The target is a four-helix bundle copper-binding protein from Algoriphagus. The binding site lay on the helical surface of its C-terminal half and ran out to the end of the chain. The binder was a helical minibinder of 69 residues.

Target sequence: MNTVNKITSSLIESCELCIDACVRCIDSCKGKPGMADCIKYCERCVDSCKDCIAANESSSLDRAVAMQHCVDACYNCAKECEKHEHDACIKCAEACRACIAECEMMLA

Starting binder: MSEEEEERLELRKAMLVVLIVMILKKKGYSDEEIERIKEKLIKAAEEMDDEEVKRHIREAREELYRMDD

In silico complex, binder last:
């Protein structure tokens, strides 16, 4: 296993943790009034994190596109989730911001 | 340069292209015009050292942030 795989694994793990938190948040928010935007942003965040993981073996350009899309989705998801005091929303926002930080570290 | 450093440099060059394409889209450039500019940007980024690329990324993100205000 080379050094590139270790750095990529950290991003993949962060994306996987973010997906798990967003799925739990969606499940917790279903059927609750006023939570439609939170569900929408969490669903988009799940999709973008999956795309980011899938792009791992792609060209640098495809990876960058997926990473930026993931950063944008995680940012919007975190902003929406932070409007709510629900535990699942708090944990989801934390995971989204950690994923953003991981993407930024790869570029630092 | 280690493989990790080469990978990060290539990824940073790619990210710069992505960010500039985002700026061009917000300015209303057509898809055809953006593709021509993107090809030139990729070639230009190949000539940049890492510090130059990092600086341009920061500038591009600042421009995108201003455009959202």

All structures and binding outcomes here were computed, with no affinity measurements to back them. Each variant was compared with its parent, the best design up to that point.

## Variant 1: R61F

R61F was predicted to strengthen binding. In binder helix 3, Arg61 had hydrogen-bonded to target Gln68, whereas Phe61 packed against target Val71, Glu104 and Leu107. Covering this largely nonpolar patch with a ring was probably worth more than the hydrogen bond. The variant became the parent.

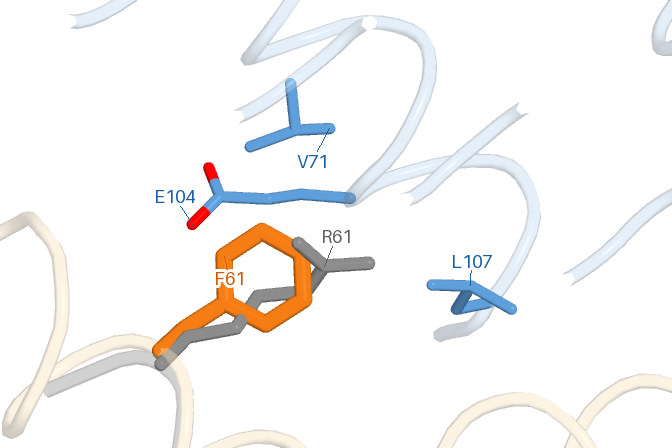
R61F near target Val71, Glu104 and Leu107, with the old binder laid onto the new pose (old side chain gray, new one orange, target residues blue). The close-ups each come from a single predicted structure, whose polar contacts are dashed; some don't hold up in repeat predictions, and the text doesn't count them.

## Variant 2: M15F

M15F was predicted to weaken binding and was dropped. In binder helix 1, Phe15 touched the same target residues as Met15 had: Ala64, Met67, Gln68 and Leu107. However, binder Phe61 lost contact with target Leu107, suggesting that a second rigid ring crowded the patch.

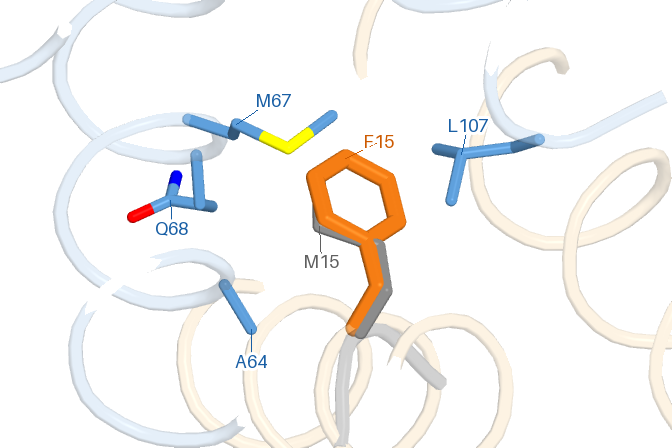
M15F with target Ala64, Met67, Gln68 and Leu107.

## Variant 3: I20P+Y65R

I20P+Y65R was predicted to boost binding. Binder Tyr65, in helix 3, had lain against target Val71, Asp72 and Tyr75, while Arg65 instead formed a salt bridge with target Glu104. Binder position 20 made no steady target contact in either form, but proline may have reshaped helix 1, where Met22 now reached target Val71. Neither mutation was tested alone, and both were carried forward.

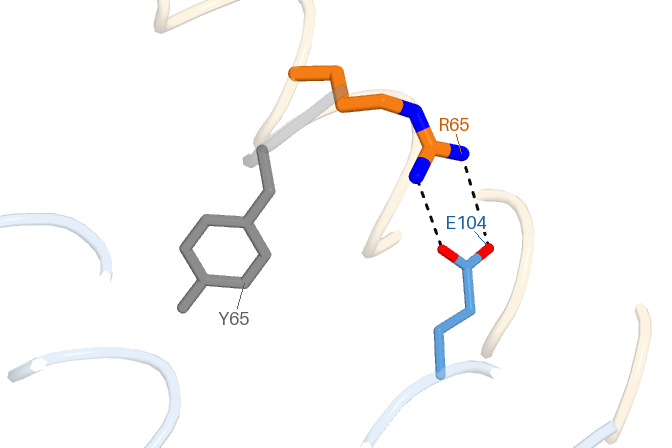
Y65R and target Glu104, with the old binder laid onto the new pose.

## Variant 4: R12K

R12K left predicted binding about the same, so the parent stayed. Arg12, in binder helix 1, had hydrogen-bonded to the backbone of target Leu107 and Ala108. Lysine kept only the packing on Leu107, which suggested that those bonds were dispensable.

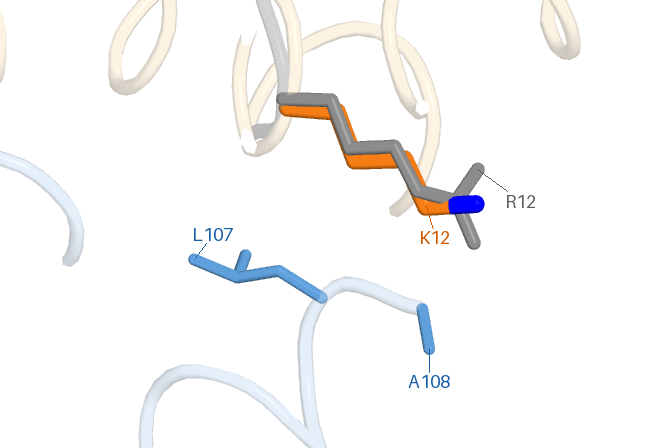
R12K beside target Leu107 and Ala108.

## Variant 5: F61H+D68I

F61H+D68I was predicted to diminish binding sharply and was discarded. Binder Phe61 had been seated among target Val71, Ile100, Cys103, Glu104 and Leu107, but the smaller, more polar histidine only grazed the surface. Binder Ile68 still touched target Tyr75, yet gave up the aspartate's salt bridge to target Arg97, along with an unfavorable approach to target Glu82. Either mutation could have contributed.

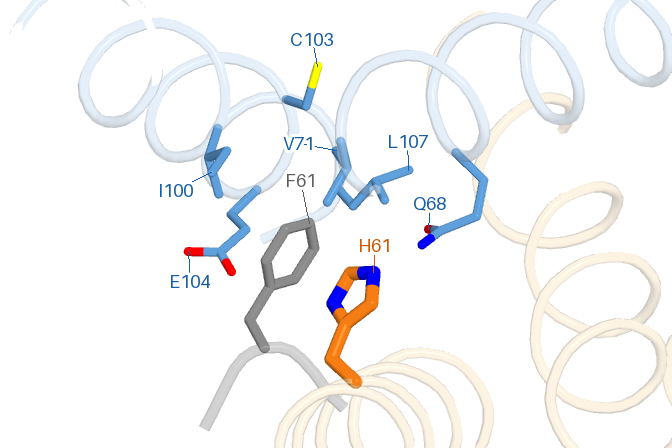
F61H among target Gln68, Val71, Ile100, Cys103, Glu104 and Leu107.

## Variant 6: R12M+R65K

R12M+R65K was predicted to weaken binding greatly, and the complex could not be modelled reliably. In the parent, which was retained, binder Arg12 bonded to the target's C-terminal backbone and binder Arg65 paired with target Glu104. Methionine removed a positive charge, and lysine offered a shorter reach and fewer hydrogen bonds than arginine, but their effects could not be separated.

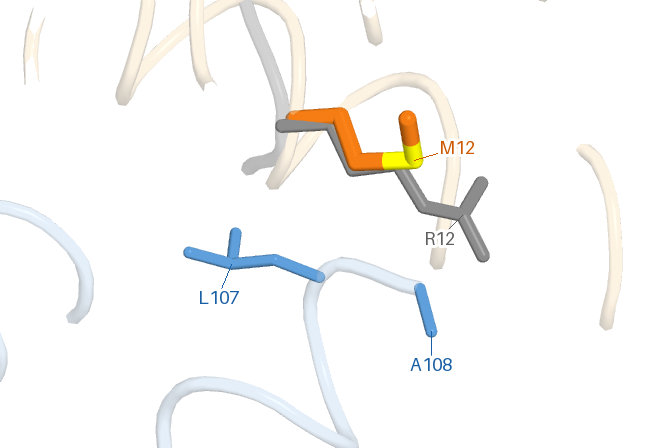
R12M next to target Leu107 and Ala108.

## Variant 7: R8V

R8V made no appreciable difference to predicted binding and was not kept. In binder helix 1, Val8 touched target Val4 in place of the arginine's hydrogen bonds to the backbone of target Met106 and Ala108. Binder Arg58 took over from binder Arg12 in bonding to Ala108, perhaps offsetting the loss.

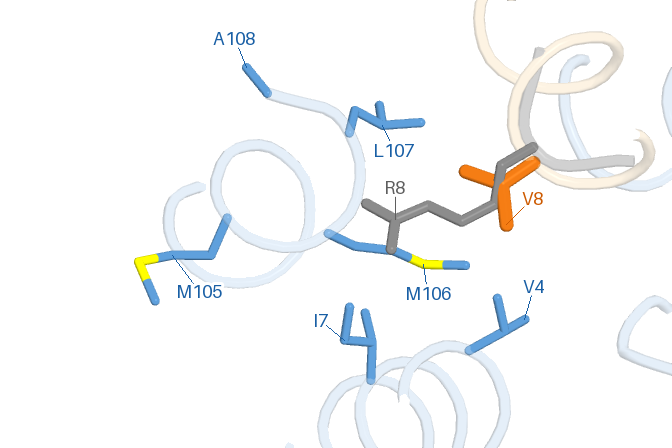
R8V with target Val4, Ile7 and Met105 through Ala108.

## Variant 8: E4Q+F61L

E4Q+F61L was predicted to diminish binding severely, leaving no trustworthy pose, and was set aside. Binder Glu4 had only brushed the target's N-terminus, whereas binder Phe61 sat in the middle of the interface. The likelier cause was therefore that leucine, though hydrophobic, could not replace the broad, flat ring.

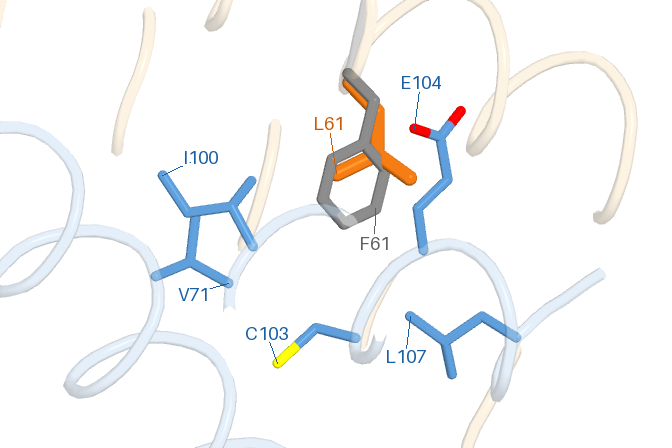
F61L with target Val71, Ile100, Cys103, Glu104 and Leu107, the variant laid onto the parent's pose.

## Variant 9: L11Q+M15N

L11Q+M15N was predicted to weaken binding drastically. Binder Leu11 and Met15, a turn apart in helix 1, had together covered target Ala64, Met67 and Leu107. Polar amides would be costly to bury there, which may explain why no dependable pose emerged. The parent stayed.

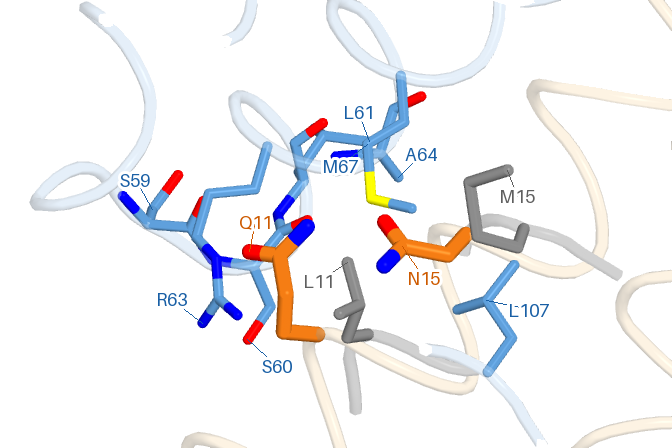
L11Q+M15N near target Ser60, Arg63, Ala64, Met67 and Leu107, the variant laid onto the parent's pose.

## Variant 10: R8M+V53L

R8M+V53L was predicted to strengthen binding, and the variant became the parent. Binder Met8 packed on target Met106, replacing the arginine's backbone hydrogen bonds with a nonpolar contact. Binder position 53, in helix 3, had no steady target contact before or after, though leucine may have steadied the fold. Binder Arg58 again took over the bond to target Ala108, but since that had also happened with R8V, it was unlikely to explain the gain by itself.

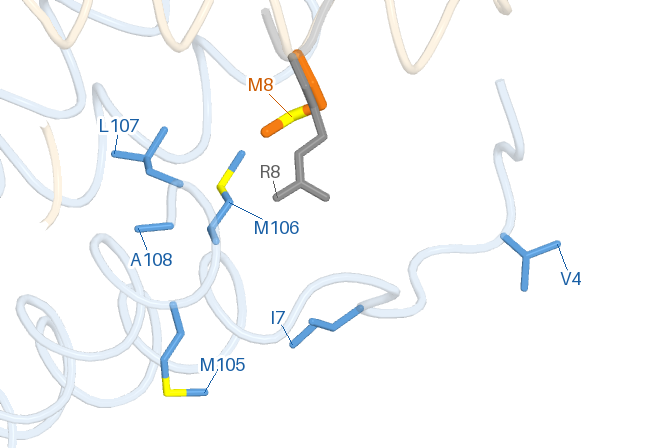
R8M with target Val4, Ile7 and Met105 through Ala108.

## Variant 11: M22Y+K26P

M22Y+K26P was predicted to diminish binding substantially and was dropped. In binder helix 1, Tyr22 kept the methionine's contacts with target Gln68 and Asp72 but missed Val71. Binder Lys26 had packed on target Tyr75, formed a salt bridge with Asp72 and hydrogen-bonded to Asn76. Proline did none of this and may also have disturbed the helix.

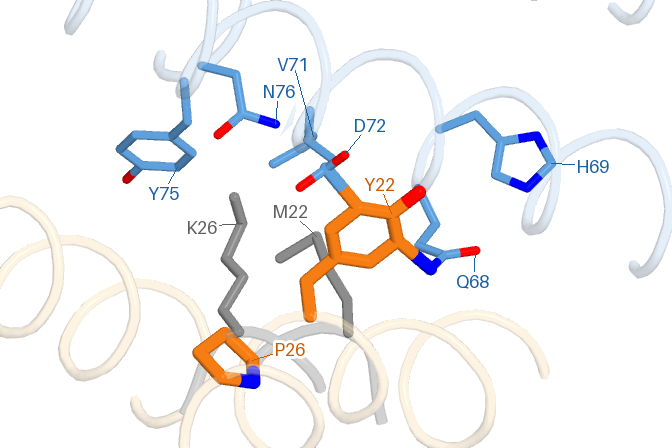
M22Y+K26P facing target Gln68, His69, Val71, Asp72, Tyr75 and Asn76.

## Variant 12: M22L

With M22L, predicted binding was essentially unchanged, as was the choice of parent. Binder Leu22 retained target Gln68 and Asp72 but not Val71, and binder Lys26 slipped away from target Tyr75 and Asn76. Those particular contacts thus appeared expendable, or were offset by small gains elsewhere.

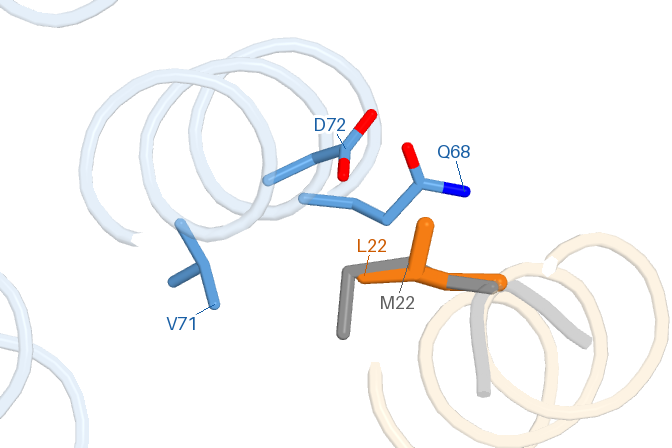
M22L with target Gln68, Val71 and Asp72.

## Variant 13: M8L+L64Q

M8L+L64Q was predicted to weaken binding considerably and was not adopted. Binder Leu8 hardly reached target Met106, on which the methionine had packed. In binder helix 3, Gln64 still lay against target Tyr75, but offered a polar amide where leucine had offered hydrocarbon. Poorer nonpolar packing at either place was plausible, although the contacts did not fully explain so large a drop.

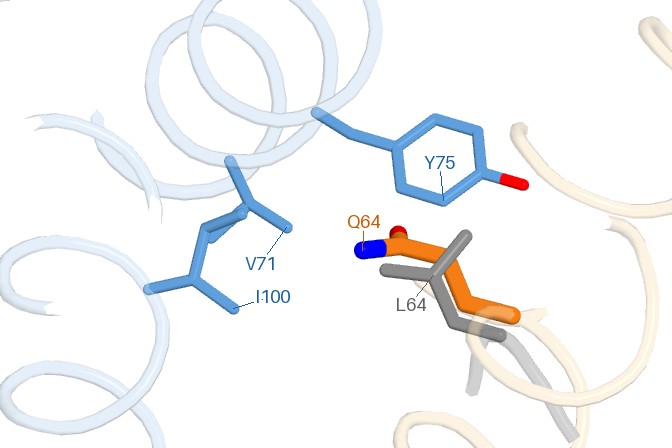
L64Q near target Val71, Tyr75 and Ile100.

## Variant 14: M22R+K40E

M22R+K40E was predicted to diminish binding, so the parent stayed. Binder Arg22 gained a salt bridge to target Asp72 and lost the methionine's contact with Val71. Binder Lys26 already paired with Asp72 in the parent, so another positive charge may have added little. K40E, in binder helix 2, made no steady target contact, but an indirect effect of the charge reversal remained possible.

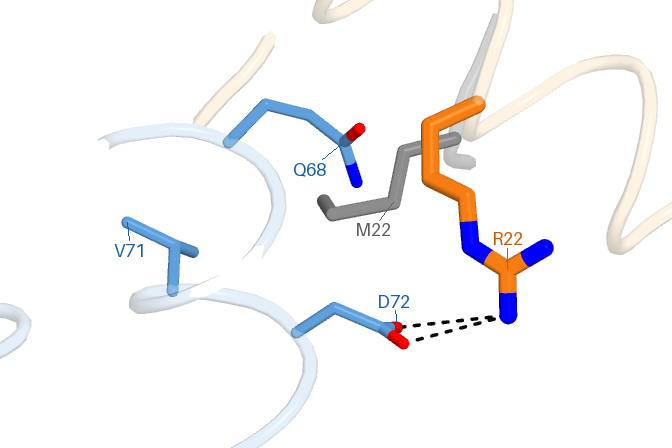
M22R with target Gln68, Val71 and Asp72.

## Variant 15: M22I+L64E

M22I+L64E was predicted to weaken binding and was discarded. Binder Ile22 touched only target Gln68. Binder Glu64 traded the leucine's packing on target Tyr75 for a hydrogen bond to Gln68, and came close to the like charge of target Asp72. Repulsion and thinner packing could both have played a part.

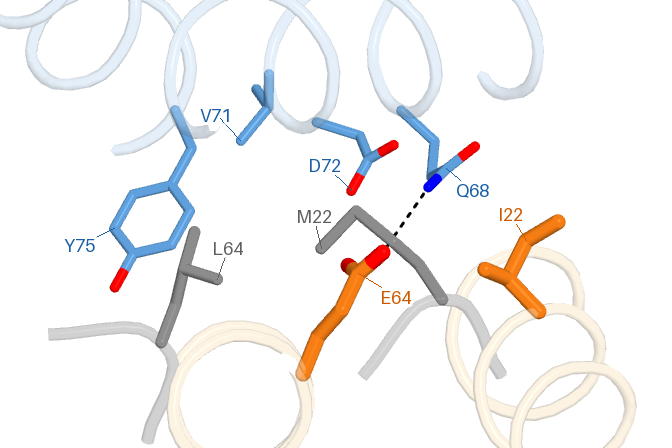
M22I+L64E facing target Gln68, Val71, Asp72 and Tyr75.

## Variant 16: I42A+A44E

I42A+A44E had no clear effect on predicted binding and was not carried forward. Both positions lay in binder helix 2, without steady target contact before or after, which probably explained the tolerance.

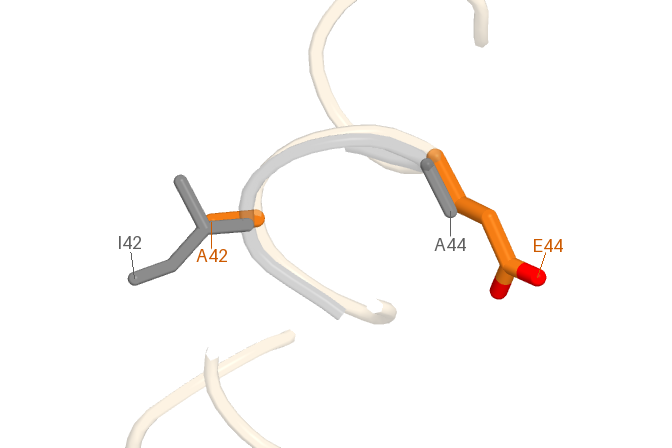
I42A+A44E, with no target residue close enough to be drawn.

## Variant 17: M15V

Predicted binding held roughly level with M15V, and the parent was kept. Binder Val15 still packed on target Ala64 and Leu107, though no longer on Met67, while binder Asp68 gained a salt bridge to target Lys79. Position 15 seemed to accept a smaller aliphatic side chain more readily than a bulky ring.

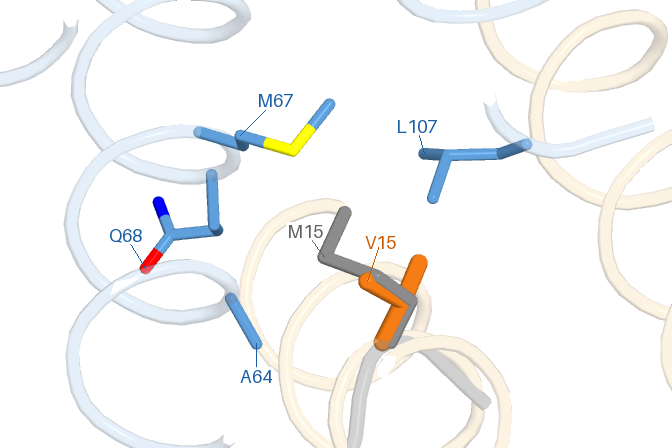
M15V with target Ala64, Met67, Gln68 and Leu107.

## Variant 18: K26Y+R58W

K26Y+R58W was predicted to diminish binding heavily and was dropped. In the parent, binder Lys26 paired with target Asp72, and binder Arg58, in helix 3, bonded to the backbone of target Ala108. Exchanging flexible, positive side chains for large aromatics may have disrupted both edges of the site, but the pose was too uncertain to tell.

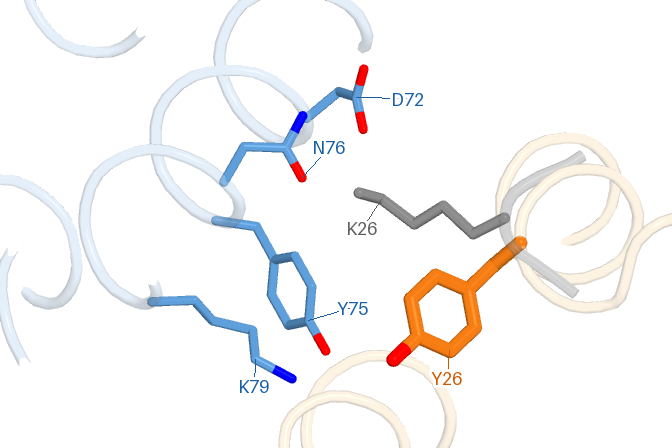
K26Y near target Asp72, Tyr75, Asn76 and Lys79, the variant laid onto the parent's pose.

## Variant 19: E10D+F61R

E10D+F61R was predicted to weaken binding profoundly, with no credible pose, and was not kept. Binder Glu10, in helix 1, had merely skimmed target Ser60. Restoring arginine at binder position 61 replaced the ring on target Val71, Ile100 and Leu107 with a charged group. This was the more probable cause, in keeping with the result of R61F alone.

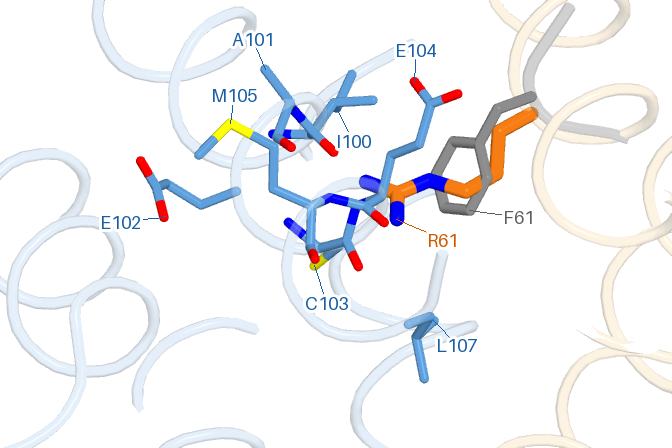
F61R with target Ile100 through Met105 and Leu107, the variant laid onto the parent's pose.

## Resulting design

The best design was variant 10, carrying R8M+I20P+V53L+R61F+Y65R. It was predicted to bind far more strongly than the starting binder, and its interface was modelled with confidence.

Final binder: MSEEEEEMLELRKAMLVVLPVMILKKKGYSDEEIERIKEKLIKAAEEMDDEELKRHIREAFEELRRMDD

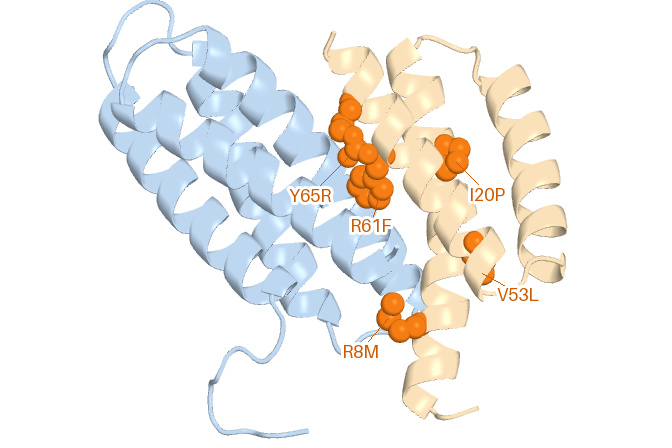
The whole final complex, with the target pale blue, the binder pale orange and the side chains that differ from the start as orange spheres.

## What the predictions favored

The predictions favored a nonpolar core built from binder helices 1 and 3. The clearest preference was for phenylalanine at binder position 61, against target Val71, Ile100, Cys103, Glu104 and Leu107. Beside it, binder Leu11 and Met15 covered target Ala64, Met67 and Leu107. Position 15 tolerated valine, but phenylalanine there was disfavored.

Around that core, the best design placed binder Met8 on target Met106, Leu64 on target Tyr75, and Met22 on target Gln68, Val71 and Asp72, where leucine served about as well. Charged binder residues complemented the rim: Lys26 met target Asp72, Arg65 met Glu104, Asp68 met Arg97, and Arg12 and Arg58 bonded to the target's C-terminal backbone. Lysine was acceptable at position 12.

The changes to avoid were replacing binder Phe61, making positions 11, 15 or 64 polar, and removing the positive charges at the rim. These cautions rested largely on paired mutations, so the share of each individual residue remained uncertain.